The starting design is a helical minibinder of 74 residues, seated against a Pirin N-terminal domain-containing protein from Chitinophagaceae. No binding has been measured, and every structure and outcome here is a computer prediction.

Target sequence: MSKYILHKEDSRHHEYNDWLESKKTFSFADYYNPKRIHFGALRVFNDDIVKATKGFGKHPHDNMEIISIPLQGSLIHKDNLGNEEVIRAGEIQVMSTGSGVFHSEYNHETEQSTRFLQIWIYPSALNVTPHYGRLTLQNAWFDNQFSTFVAPVASEKAAMIHQDAYLSMGKFSGDKEFSYTIQQNGNGAYLYVIDGSIDIDGHVLSTGDALGISDTAAFNGQVKSNSATILVIDVPMNIQL

Starting binder sequence: MLKMSLREIAEKLIKEMKKKYGEFDSEKYFEMIKNFNDEEFLKLLREFFRQYSLISAYRKVFGEDAEEFMKFLQ

The binder's Met17, Tyr21, Tyr52 and Leu54 gather around the target's Pro60, while the turn from helix 3 into helix 4 hydrogen-bonds to the target's Asp62. Each variant is compared with the running best, initially this design, and only improvements are carried forward. All swaps are in the binder.

For glutamine 51 to glycine with serine 56 to glycine, the predicted outcome is a large loss of affinity. Gln51, in helix 3, lay against the target's Phe28 and Ala29, while Ser56, in helix 4, hydrogen-bonded to its Asp62, Asn63 and Asn127. The variant has no reliable placement, and neither swap can be singled out.

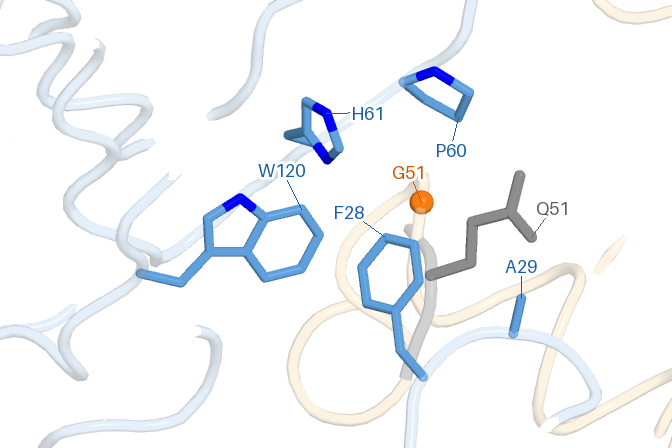
Glutamine 51 to glycine overlaid on the earlier pose near target Phe28 and Ala29, with the old side chain gray, the new orange and target residues blue. These views use one predicted model apiece and draw its polar contacts as dashes; the text follows the consensus of the predictions, so the two can differ.

For binding, arginine 46 to alanine with tyrosine 52 to isoleucine is predicted to be very detrimental. In helix 3, Arg46 had no lasting contact, but Tyr52 rested on the target's His59 and Pro60. No convincing pose emerges, perhaps because branched isoleucine cannot replace a flat ring.

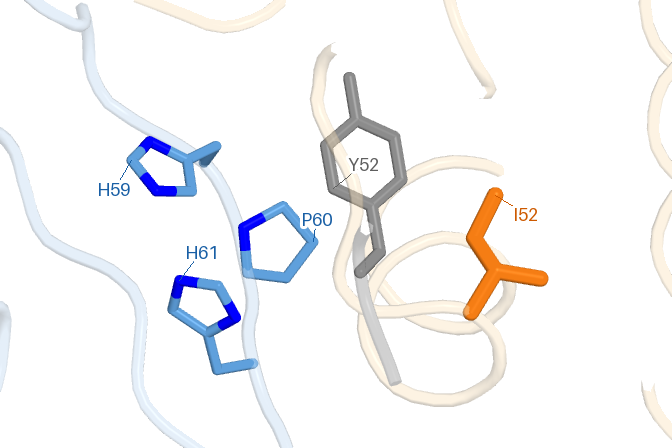
Tyrosine 52 to isoleucine, with target His59, Pro60 and His61.

Following glutamate 47 to leucine and phenylalanine 49 to asparagine, both in helix 3, the binder is expected to bind far more weakly. Glu47 had no steady partner, whereas Phe49 met the target's Leu241. The pose becomes uncertain, and polar asparagine may be a poor substitute in that hydrophobic contact.

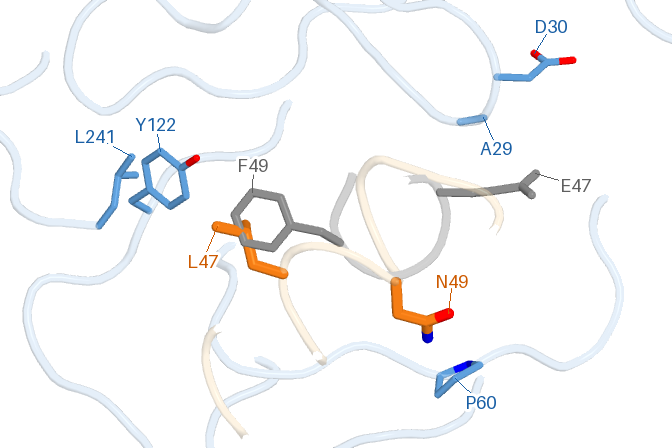
Phenylalanine 49 to asparagine and glutamate 47 to leucine, with target Ala29, Asp30 and Leu241.

The modelled consequence of lysine 20 to tyrosine with leucine 54 to isoleucine is greatly weakened binding. Position 20, in helix 1, loses its hydrogen bond to the target's Ser99 backbone. Loop residue 54 leaves the target's Pro60 and only grazes Asp62, and the binder's Met17 also loses Pro60. Leucine's shape may matter, since isoleucine is similarly hydrophobic.

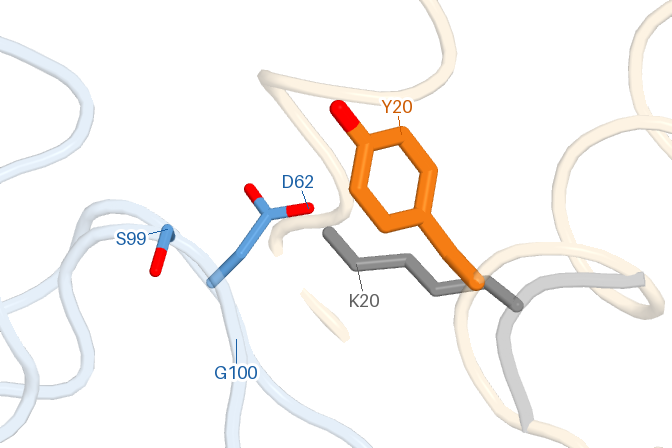
Lysine 20 to tyrosine, with target Asp62, Ser99 and Gly100.

Bearing tyrosine 21 to serine and arginine 59 to phenylalanine, the binder is predicted to bind much less strongly. Loop residue Tyr21 covered the target's Pro60, Gly100, Val101 and Phe102, a patch serine is probably too small to span. Arg59, in helix 4, touched the target's Leu126 and hydrogen-bonded to its Leu241 backbone, which a phenyl ring cannot do. No dependable pose is found.

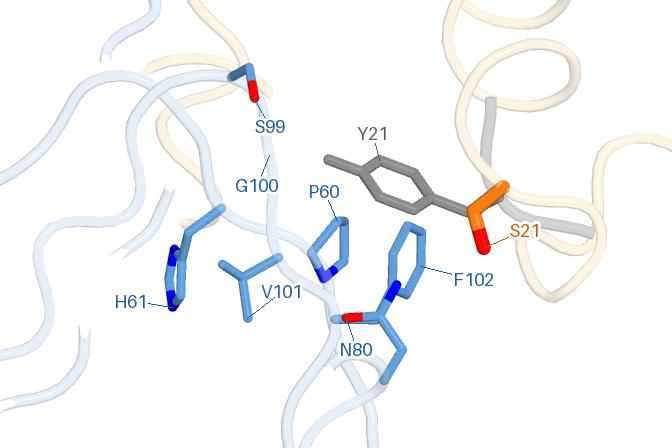
Tyrosine 21 to serine, with target Pro60, Gly100, Val101 and Phe102.

With tyrosine 52 to valine and glutamine 74 to histidine, predicted affinity falls sharply. The C-terminal Gln74 only skimmed the target, and the variant cannot be placed with confidence. Valine, like isoleucine, removes the ring from the target's His59 and Pro60, again suggesting that it matters.

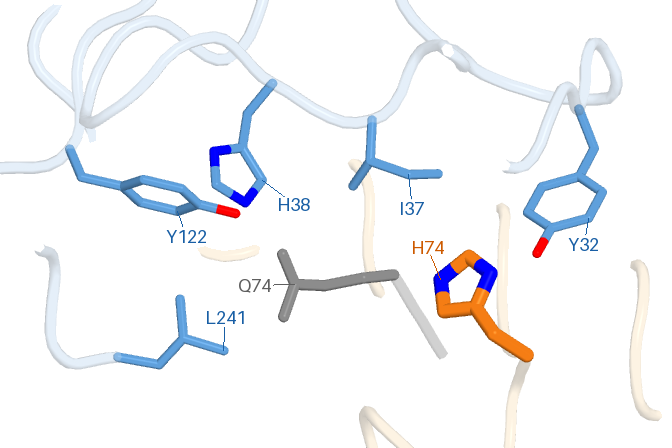
Glutamine 74 to histidine overlaid on the earlier pose, near target Ile37, Tyr122 and Leu241.

Arginine 46 to leucine with glutamine 51 to tryptophan is computed to be highly detrimental to binding. Arg46 had no stable contact to lose, so tryptophan's bulk beside the target's Phe28 and Ala29 is a plausible cause, though the pose is too uncertain to tell.

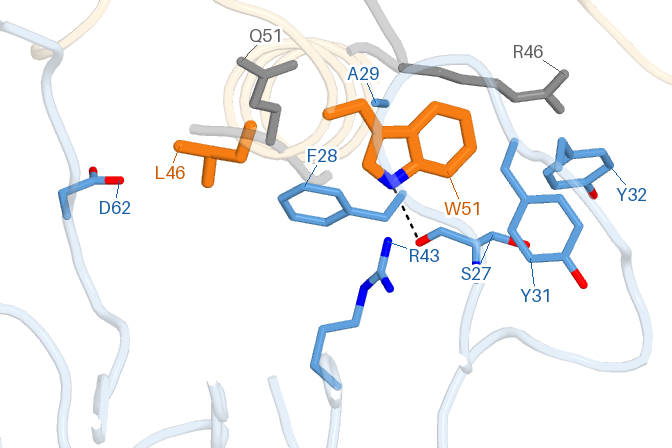
Glutamine 51 to tryptophan and arginine 46 to leucine, with target Phe28, Ala29 and Tyr32.

After glutamate 23 to arginine and lysine 43 to histidine, the binder is predicted to bind far more weakly. Loop residue Glu23 formed a salt bridge with the target's Lys58, while Lys43, in helix 3, merely brushed its Asp30. No clear pose results, possibly because arginine turns that bridge into repulsion.

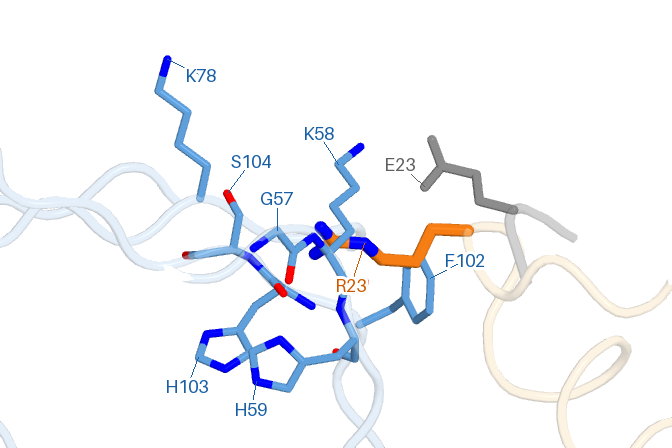
Glutamate 23 to arginine overlaid on the earlier pose, near target Lys58 and Phe102.

The predicted consequence of tyrosine 21 to phenylalanine with alanine 57 to valine is strengthened binding. Phe21 keeps the target's Pro60 and Gly100 to Phe102 covered, so the hydroxyl seems dispensable. Position 57, in helix 4, goes from grazing the target's Asp62 to bonding with it through the backbone. The binder's Ser53 loses its backbone-to-backbone bond with Asp62, but Lys20 gains a salt bridge there, and Glu47 and Leu54 reach the target's Asp30 and His61 respectively. Both swaps enter the running best.

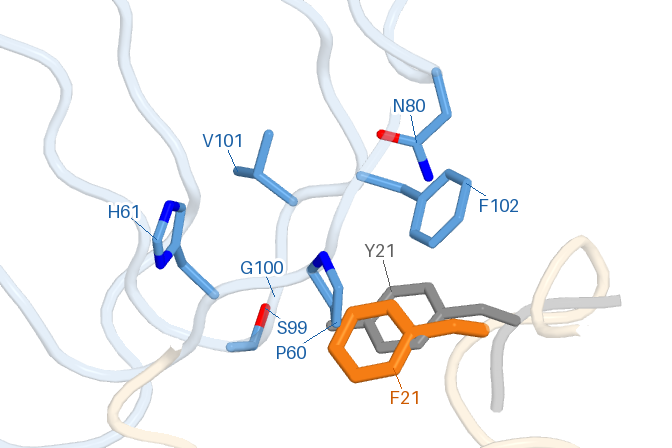
Tyrosine 21 to phenylalanine, with target Pro60, Gly100, Val101 and Phe102.

Carrying serine 53 to glycine and serine 56 to glycine, the binder is expected to bind more strongly. Loop residue 53 gives up its hydrogen bond to the target's Asp62 and now only skims Met64 and Trp120. Gly56 loses the bonds to the target's Asn63 and Asn127 but keeps its backbone bond to Asp62, and the binder's Ile55 gains the target's Leu241. Glycines may let this turn settle better, outweighing the lost bonds. Both join the running best, although one appeared earlier in a losing pair.

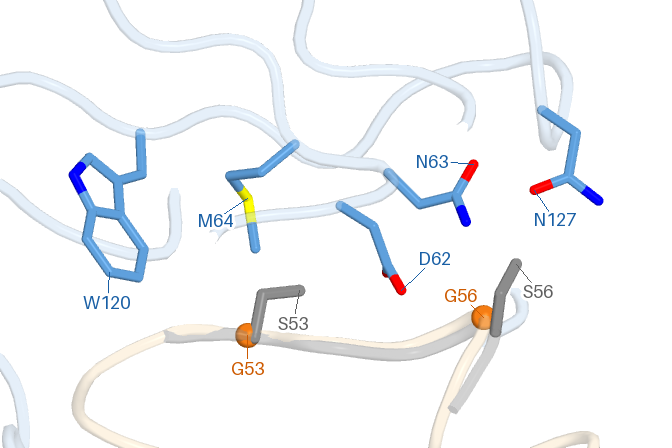
Serines 56 and 53 to glycine, with target Asp62, Asn63, Met64, Trp120 and Asn127.

For phenylalanine 24 to leucine with leucine 54 to glutamate, the prediction is a large loss of affinity. Loop residue Phe24 only brushed the target's Phe102, whereas Leu54 nestled against its Pro60 and His61. The pose is unresolved, and a negative charge so near the target's Asp62 is a likely problem.

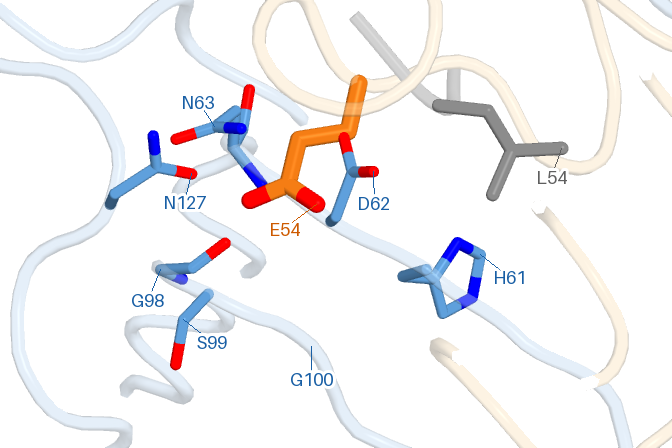
Leucine 54 to glutamate overlaid on the earlier pose, near target His61, Asp62 and Asn63.

Phenylalanine 21 to tyrosine with glycine 56 to serine is predicted to harm binding badly. Tyr21 misses the target's Val101, while Ser56 presses on its Asp62 without regaining the asparagine bonds. The binder's Ile55 loses the target's Leu241, and Arg50 nears the target's like-charged Arg43. At least one of the two reversed swaps therefore appears important.

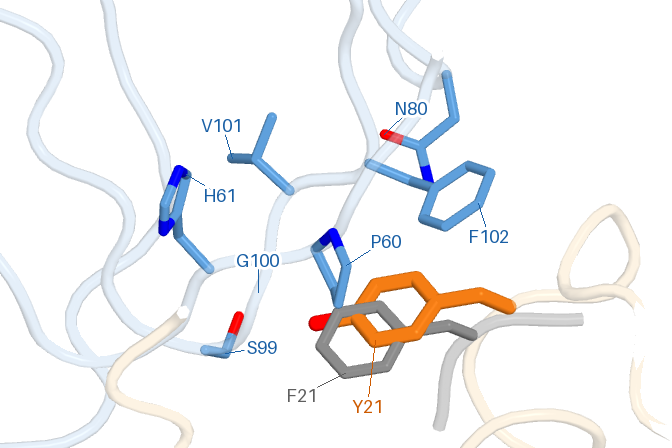
Phenylalanine 21 to tyrosine, with target Pro60, Gly100, Val101 and Phe102.

Following methionine 32 to lysine and glutamate 47 to arginine, the binder is expected to bind about as strongly as before. Position 32, in helix 2, has no steady contact either way. Arg47 stays against the target's Ala29 and Asp30 and adds a salt bridge to Asp30. The contacts leave the lack of gain unexplained, and the running best stands.

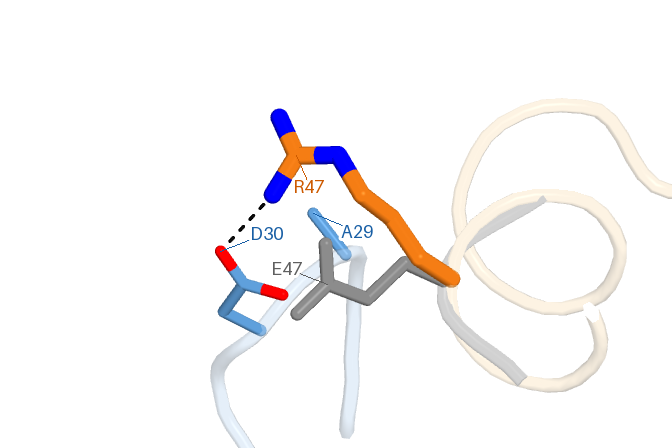
Glutamate 47 to arginine, with target Ala29 and Asp30.

The computed consequence of glutamine 51 to glycine with glutamine 74 to asparagine is weakened binding. Gly51 hardly reaches the target's Phe28 and Ala29. Gln74 had come to hydrogen-bond with the target's Tyr122, and the shorter asparagine bonds to its Arg43 instead. The binder's Met17 and Ile55 also lose the target's Pro60 and Leu241 respectively, suggesting a shifted fit.

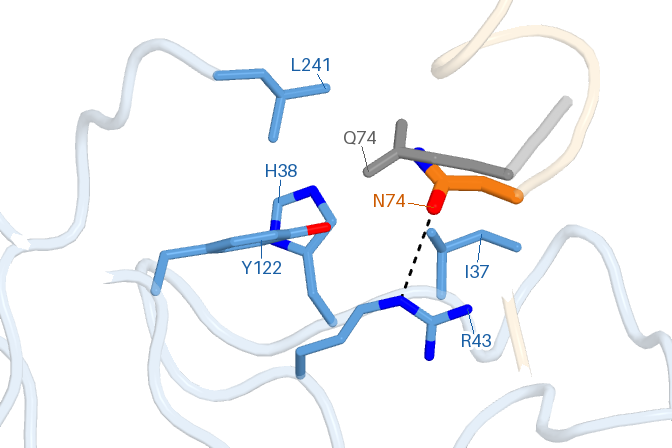
Glutamine 74 to asparagine, with target Ile37, Arg43 and Tyr122.

Bearing phenylalanine 24 to histidine and arginine 50 to glutamine, the binder is predicted to bind less strongly. His24 loses the faint touch on the target's Phe102. In helix 3, Arg50 stretched across the target's Phe28, Ala29 and Tyr32, whereas Gln50 meets Ser27 and Phe28. Arginine's reach may suit this aromatic patch better.

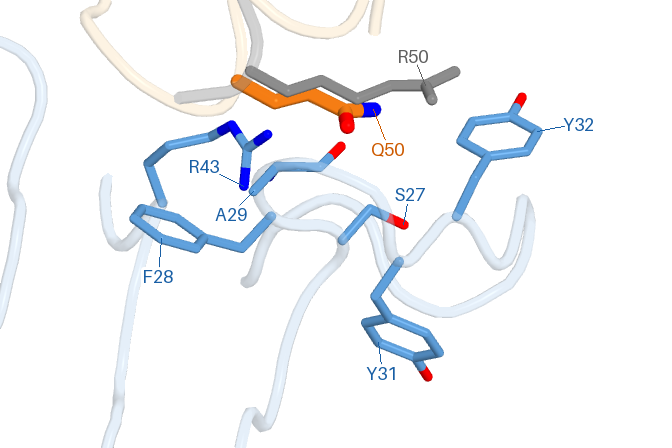
Arginine 50 to glutamine, with target Ser27, Phe28, Ala29 and Tyr32.

For glutamine 51 to threonine with isoleucine 55 to valine, predicted affinity is essentially unchanged. Thr51 only skims the target's Phe28 and Ala29. Val55, in helix 4, loses the target's Leu241 but retains Asn63, Tyr122 and the backbone bond to Asp62. The lost contacts thus seem inessential, which cautions against blaming them alone for earlier declines.

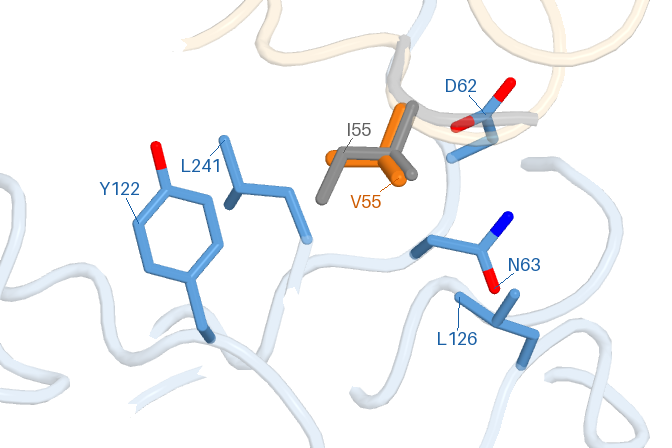
Isoleucine 55 to valine, with target Asp62, Asn63, Tyr122 and Leu241.

Arginine 59 to aspartate with glutamine 74 to histidine is predicted to be severely detrimental to binding. Asp59 reaches neither the target's Leu126 nor its Leu241, probably being too short and unable to donate arginine's hydrogen bond. His74 keeps the target's Ile37 but loses the bond to Tyr122, and the binder's Met70 parts from the target's Leu241.

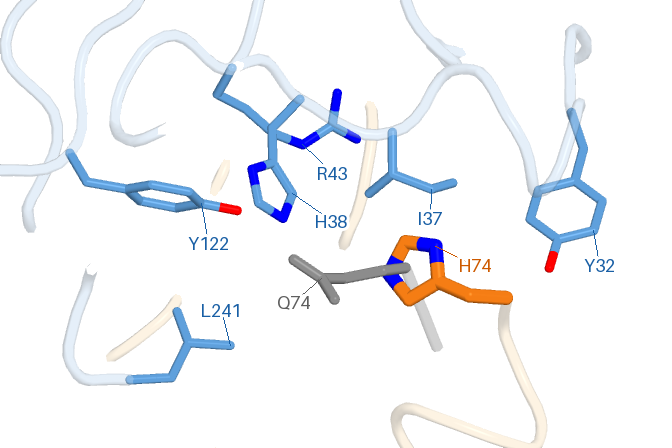
Glutamine 74 to histidine, with target Ile37, Tyr122 and Leu241.

Following glutamine 51 to histidine and leucine 54 to alanine, the binder is expected to bind much more weakly. His51 keeps the target's Ala29 but loses Phe28. Ala54 drops the target's Pro60 and His61 and just grazes Asp62. Every replacement of Leu54 has accompanied a large decline, though always alongside another swap.

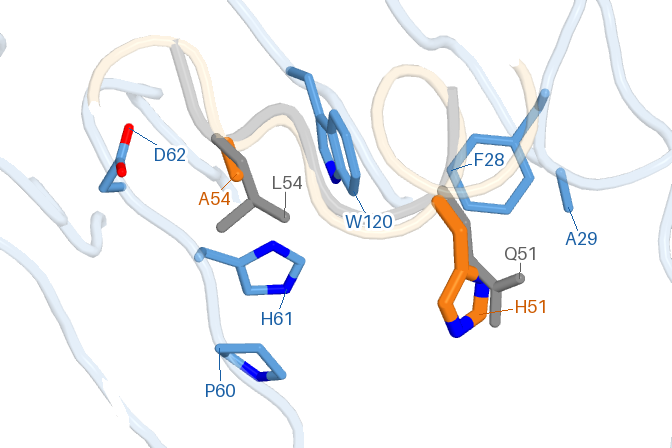
Glutamine 51 to histidine and leucine 54 to alanine, with target Phe28, Ala29, Pro60 and His61.

The best design overall carries tyrosine 21 to phenylalanine, alanine 57 to valine, and serines 53 and 56 to glycine. It is predicted to bind far better than the start, with a confidently modelled interface.

Final binder sequence: MLKMSLREIAEKLIKEMKKKFGEFDSEKYFEMIKNFNDEEFLKLLREFFRQYGLIGVYRKVFGEDAEEFMKFLQ

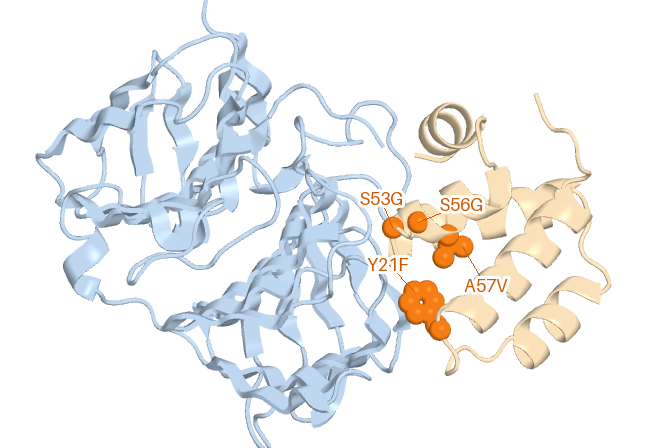
The final complex, with the target pale blue, the binder pale orange and the changed side chains as orange spheres.

Since swaps came in pairs, preferences at single positions remain inferences. The predictions favor a hydrophobic cluster around the target's Pro60, built from binder Met17, Phe21, an aromatic ring at 52 and leucine at 54. They favor glycines at 53 and 56, with the backbone of residues 55 to 57 bonding to the target's Asp62 and binder Lys20 supplying a countercharge. Around this center, they favor binder Glu23 opposite the target's Lys58, Arg50 across its Phe28 and Tyr32, Arg59 reaching its Leu241 backbone, and Gln74 by its Tyr122.

The binder appears to tolerate lysine at 32, arginine at 47, threonine at 51 and valine at 55. The predictions argue against removing the rings at 21, 49 or 52, replacing Leu54, putting a ring at 51, or reversing the charge at 23 or 59.